Target sequence, a bacterial VRR-NUC domain-containing protein: MPGLERDATRWGRRTVTASRCPDDRISEKAFSQLVVDLAHLLGWSVYRTWLSVRSPAGFPDLVLAKPGRPLILAELKSERGRLSPAQEQWLAVLRQVPGIAVFVWRPSDWDAIVAVLQGVGDGAAP

Starting binder, a 122-residue nanobody: QVQLQESGGGLVQAGGSLRLSCAVSGSVSIILSMDWYRQAPGKQRELVASLFYGGLTLYADSVKGRFTITRDNAKNTVYLQMNSLKPEDTAVYYCHANVLLDDDDDDIGTYWGQGTQVTVSS

In silico complex, binder last:
Amino acid sequence: MPGLERDATRWGRRTVTASRCPDDRISEKAFSQLVVDLAHLLGWSVYRTWLSVRSPAGFPDLVLAKPGRPLILAELKSERGRLSPAQEQWLAVLRQVPGIAVFVWRPSDWDAIVAVLQGVGDGAAP
Amino acid sequence: QVQLQESGGGLVQAGGSLRLSCAVSGSVSIILSMDWYRQAPGKQRELVASLFYGGLTLYADSVKGRFTITRDNAKNTVYLQMNSLKPEDTAVYYCHANVLLDDDDDDIGTYWGQGTQVTVSS
Repeated sequence: MPGLERDATRWGRRTVTASRCPDDRISEKAFSQLVVDLAHLLGWSVYRTWLSVRSPAGFPDLVLAKPGRPLILAELKSERGRLSPAQEQWLAVLRQVPGIAVFVWRPSDWDAIVAVLQGVGDGAAP
Repeated sequence: QVQLQESGGGLVQAGGSLRLSCAVSGSVSIILSMDWYRQAPGKQRELVASLFYGGLTLYADSVKGRFTITRDNAKNTVYLQMNSLKPEDTAVYYCHANVLLDDDDDDIGTYWGQGTQVTVSS
């Protein structure tokens, strides 16, 4: 396990309130593109559910897959966006499914998103 | 029409430094990310560094600590400062960007530069 917490935590954790996060007023679409681009750069396969014909109402926006990592289902919201009742119901069901990770991600979660996609398993390319 | 133009490549001795520039021209609303890739002969193109909106930077392990990506928002230009260069850094370096073209339409474009050669002699 790489143990150099000082380097990774100093710039990658965003422990200060500085502008290291995306602007909290960016649109959900722009935020979605940032997340998709980051996931691809970190070696994830990305499925965007809104591109599917007849996607069920409220199903999470992204399915992210990488060998050796739990499957991720993520709902993306602008900073002020609200979950619909259909989204809440899907999330409640999915959180009870073992072996997958379920998130609601907003621009202010950027450091946590980075941490999740980099993982602790050391398989991520930099 | 958005265009990316790299500059600053060239020939340098091992242990030397170069600074690459990538200028974005054309109508953009927000630059969502700017990245440097490189491709050595016979190898696949690989990510070198990324700079995301909001300041997050990512580096390939092979360049971490030697290369620094920065941005001048006033000039819509990103820089790659390359220090302690090694012959293994020899490659064509490409700028890549995702941009928001229009806030109202959420129109997102993806663009590549033409590349700039970096050659590090031993």

Numbering is sequential along each chain. The target site combines a largely hydrophobic helical surface (L34, L38, L41, W110, V114), its polar neighbours K29, Q33 and D37, and a loop around I26. At the start, binder F52 and L56 cover the hydrophobic surface, Y53 reaches the loop, and CDR3 meets the polar residues. All structures and outcomes here are computed, with none measured experimentally.

## Mutant 1: L100E

Should L100E be made, recognition of the target is predicted to improve. In CDR3, L100 has no stable partner, whereas glutamate hydrogen-bonds to target S27 and rests against A30, suggesting that this spot suits a polar group. The binder shifts, and its D107 gains a salt bridge to target K29. L100E enters the parent sequence.

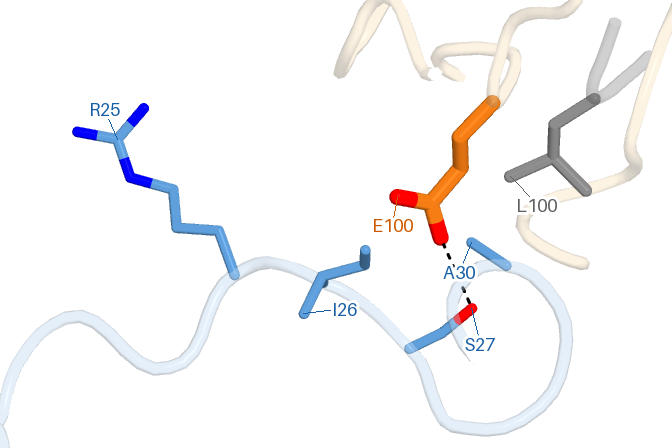
L100E, with the old side chain gray, the new one orange, and target R25, I26, S27 and A30 blue. Dashes in these pictures mark polar contacts in a single prediction; the description keeps to bonds found in a majority of the models.

## Mutant 2: F52L/D105W

Once F52L/D105W is made, the modelled interaction is undermined. In CDR2, leucine keeps target L38 and L41 but loses the ring's contacts with L34, D37 and W110. In CDR3, W105 retains the backbone hydrogen bond to target K29. Lost hydrophobic coverage is a plausible cause, though neither replacement is isolated. The parent sequence stands.

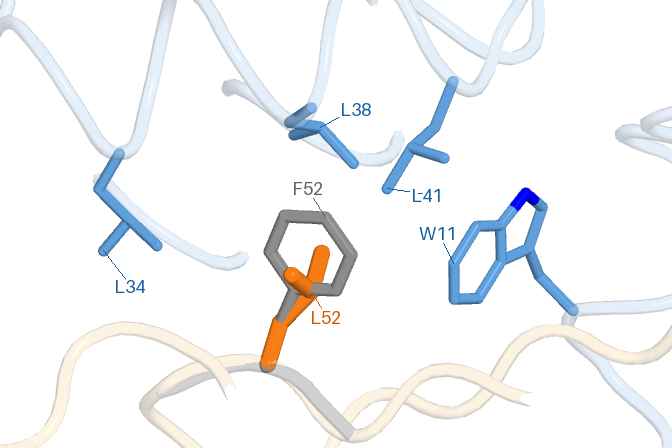
F52L near target L34, L38 and L41, with the old binder laid onto the new pose.

## Mutant 3: G54W/E100H

G54W/E100H is predicted to be affinity-neutral. Where CDR2 glycine had no lasting contact, tryptophan spreads across target P22, I26, F31, L34, P107 and W110. Binder H100, however, gives up the hydrogen bond to target S27. Gain and loss may cancel, and neither replacement is kept.

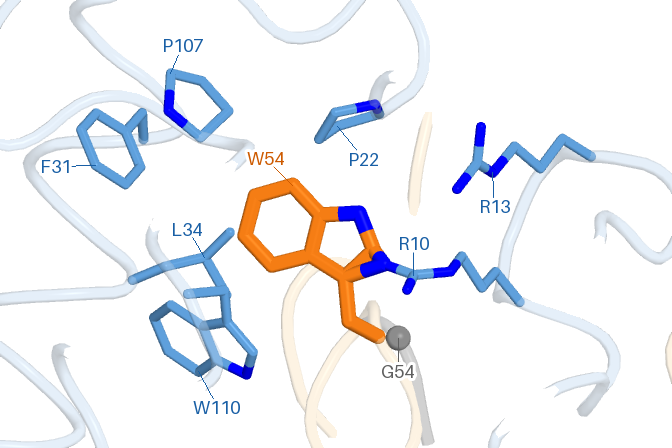
G54W among target P22, F31, L34, P107 and W110, with the old binder overlaid on the new pose.

## Mutant 4: I30R

Compared with the parent sequence, I30R produces equivalent computed binding. This CDR1 position leans on target I26 with either side chain, and the added charge finds no partner. The parent sequence keeps isoleucine.

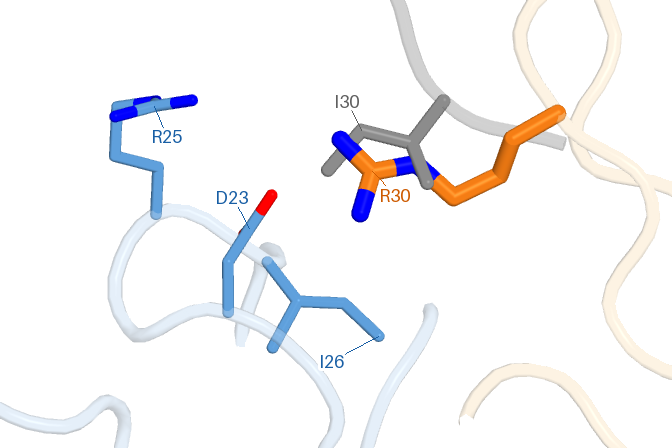
I30R beside target D23, R25 and I26.

## Mutant 5: N98F

Carrying N98F, the binder is improved in predicted binding. This CDR3 residue trades a hydrogen bond to target D37 for ring contact with Q33 and L34, so covering the helix appears to be worth more. As the pose adjusts, binder S29 hydrogen-bonds to target R25, and binder E100 to the backbone of target S27. N98F is carried forward.

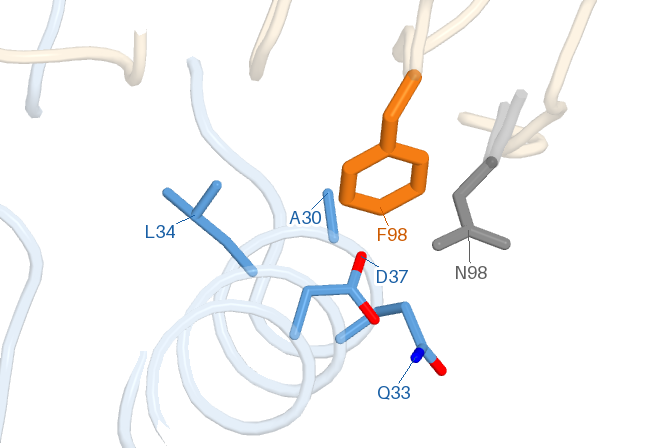
N98F with target A30, Q33, L34 and D37.

## Mutant 6: I30R

Should I30R be made in this new parent sequence, predicted recognition deteriorates sharply. Isoleucine now lies against target R25 and I26, while arginine only grazes D23 and I26. Binder S29 also loses its bond to target R25. The replacement seems to disrupt a CDR1 fit that arrived with N98F, and it is dropped.

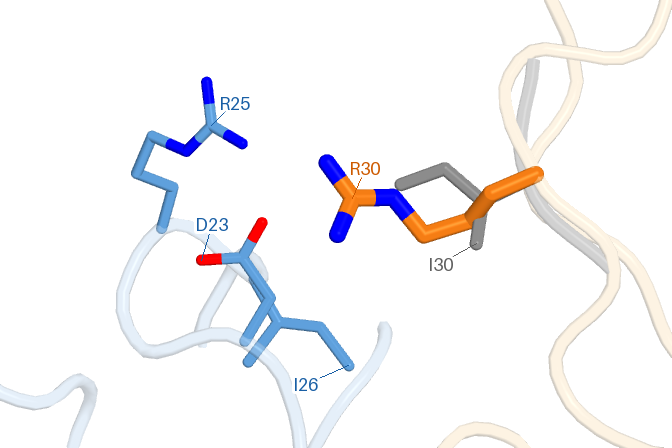
I30R near target D23, R25 and I26, with the old binder superposed on the new pose.

## Mutant 7: Y53F/D106L

Once Y53F/D106L is made, the computed interaction weakens. Without its hydroxyl, CDR2 residue 53 still contacts target I26 and L34 but loses the hydrogen bond to D23. In CDR3, L106 gives up aspartate's contact with target S27. Either loss could be responsible, and both replacements are discarded.

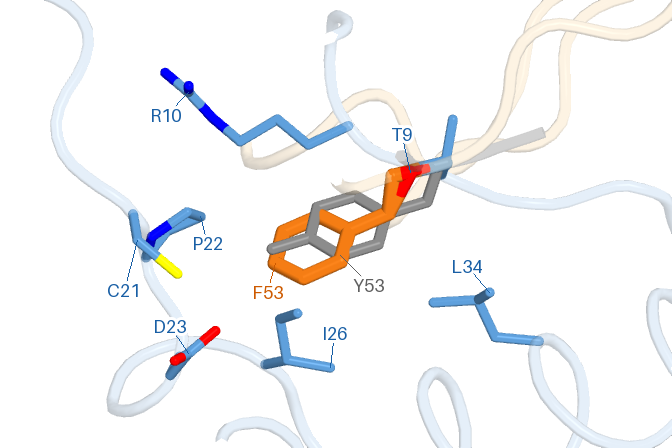
Y53F with target P22, D23, I26 and L34.

## Mutant 8: F52V/F98H

F52V/F98H is predicted to reduce affinity greatly. Binder V52 reaches only target L41, letting go of L34, L38 and W110. Binder H98 hydrogen-bonds to target Q33 and D37 but also leaves L34. The new polar bonds apparently cannot make up for the lost hydrophobic contact, though each replacement's share is unknown. The parent sequence stays.

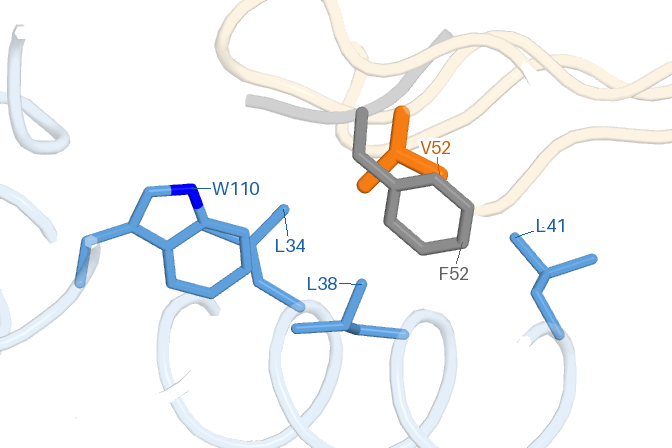
F52V facing target L34, L38, L41 and W110.

## Mutant 9: Y53N

Against the parent sequence, Y53N produces much looser modelled binding. Asparagine bonds to the backbone of target D23 but loses tyrosine's contacts with I26 and L34, along with the backbone hydrogen bond to W110. Some CDR1 and CDR3 contacts go too. A polar group alone seems insufficient here, so tyrosine remains.

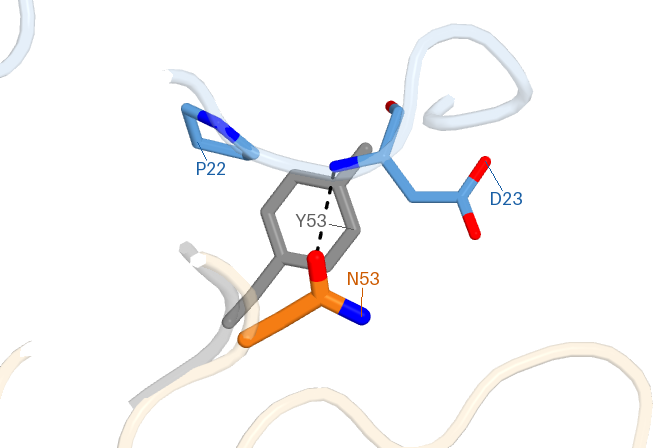
Y53N by target P22 and D23, with the old binder laid onto the new pose.

## Mutant 10: G55L

Carrying G55L, the binder is impaired in predicted binding. This CDR2 glycine has no regular partner, while leucine meets target R20, C21, P22, L34 and W110 and makes a backbone hydrogen bond to T17. These contacts come in a different pose, suggesting that the added bulk does not fit the previous one. Glycine is retained.

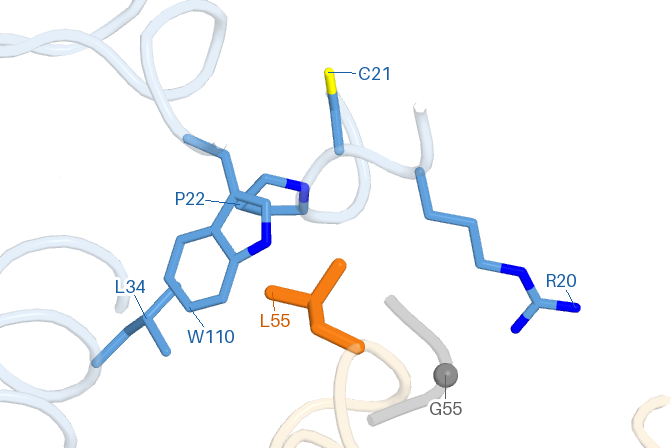
G55L among target R20, C21, P22, L34 and W110, with the old binder overlaid on the new pose.

## Mutant 11: D105Q

Should D105Q be made, recognition is expected to continue unaltered. The CDR3 aspartate only brushes target K29 and glutamine makes no persistent contact, so this side chain probably contributes little. The parent sequence is unchanged.

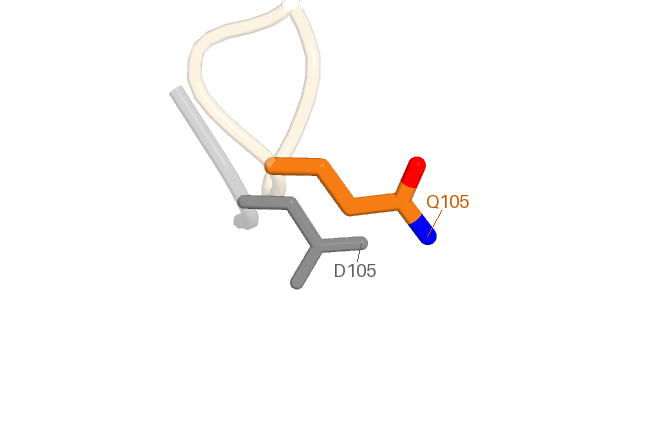
D105Q, with no target residue close enough to draw.

## Mutant 12: G54Q

Once G54Q is made, the predicted interaction is strengthened. Glycine merely skims target W110 and D111, whereas glutamine settles against W110. That contact plausibly outweighs the loss of binder Y53's backbone bond to the same tryptophan and of binder L56's contact with target L38. G54Q joins the parent sequence.

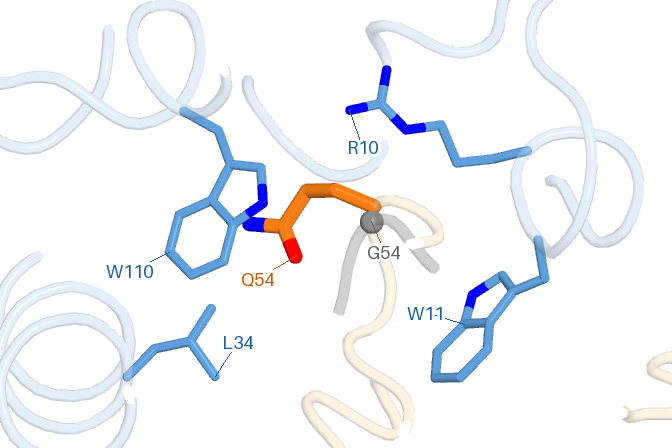
G54Q with target R10, W11, L34 and W110.

## Mutant 13: I108V

I108V is computed to be affinity-neutral. The shorter CDR3 side chain keeps target K29 and A30 but no longer reaches Q33. Binder L32 gains contact with target L34, perhaps offsetting this and the loss of binder D107's salt bridge. The mutant is not adopted.

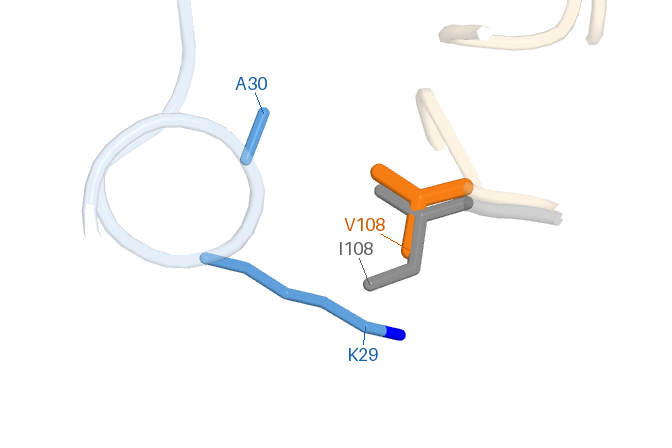
I108V beside target K29 and A30, with the old binder superposed on the new pose.

## Mutant 14: D107Y

Relative to the parent sequence, D107Y produces looser predicted binding. CDR3 loses its salt bridge to target K29, and tyrosine finds no substitute. An acid probably suits this lysine's surroundings, although mutant 13 loses the same bridge at no net cost. Aspartate stays.

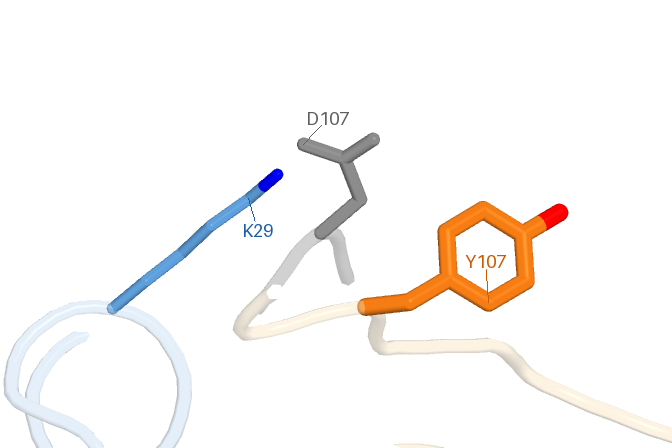
D107Y near target K29.

## Mutant 15: L56F

Carrying L56F, the binder is unchanged in modelled binding. The CDR2 leucine touches target V114, and phenylalanine adds L38 and Q118. The contacts do not explain why wider coverage brings no benefit. The parent sequence keeps leucine.

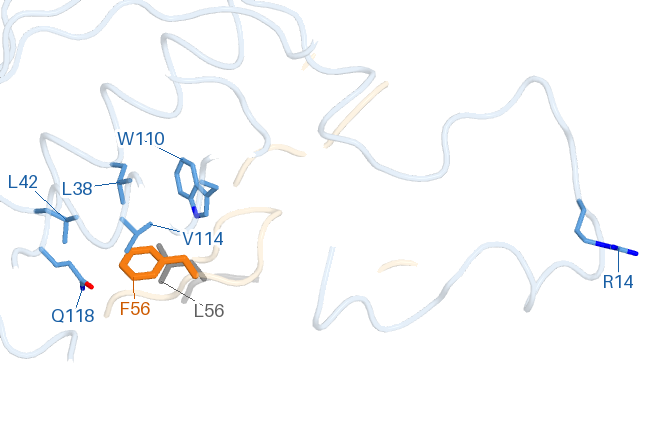
L56F with target L38, L42, W110, V114 and Q118.

## Mutant 16: I30R/I108V

Should I30R/I108V be made, recognition is predicted to improve. Binder residue 30 leaves target R25 and I26 for a salt bridge with D24, to which binder Y53 now hydrogen-bonds. Binder V108 contacts only target A30. Since I108V alone is neutral, the gain may come from arginine finding an acidic partner, which it lacks in mutants 4 and 6. I30R is untested alone on this parent sequence, however, and may need the valine. Both are kept.

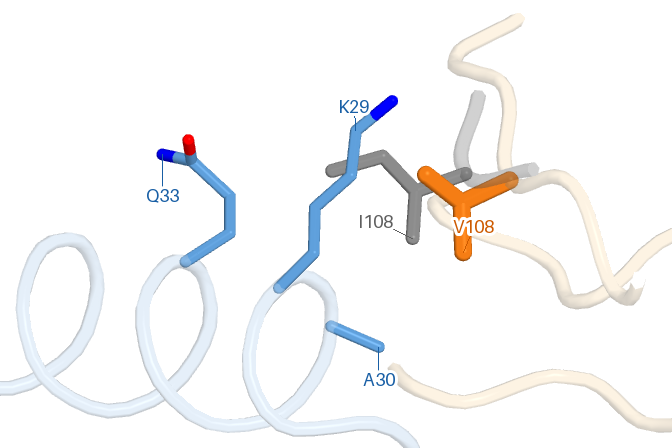
I108V with target K29, A30 and Q33.

## The resulting design

The best design carries I30R/G54Q/N98F/L100E/I108V. It is predicted to bind far better than the start, with a confidently modelled interface.

Final sequence: QVQLQESGGGLVQAGGSLRLSCAVSGSVSRILSMDWYRQAPGKQRELVASLFYQGLTLYADSVKGRFTITRDNAKNTVYLQMNSLKPEDTAVYYCHAFVELDDDDDDVGTYWGQGTQVTVSS

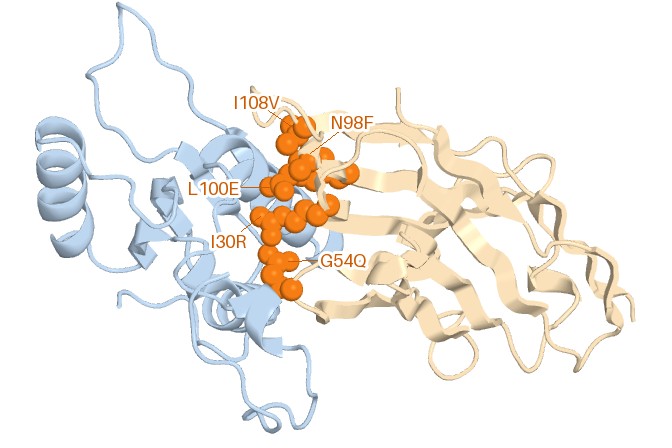
The final complex, with the target pale blue, the binder pale orange and the replaced side chains as orange spheres.

The predictions favor an aromatic core around target L34: phenylalanine at binder positions 52 and 98, and tyrosine at 53 to reach the loop as well. Binder leucines 32, 47, 56 and 58 extend the hydrophobic cover, and Q54 lies against target W110.

At the rim, they favor binder E100 and D107, although neither holds a steady contact in the final pose. Binder R30 is favored only in the setting where it pairs with target D24. Binder positions 56, 105 and 108 tolerate the modest single replacements tried.

The predictions argue against shrinking the core aromatics, placing leucine at binder 55 or tyrosine at 107, and combining Y53F with D106L. Additional contacts alone do not reliably improve predicted binding to this target.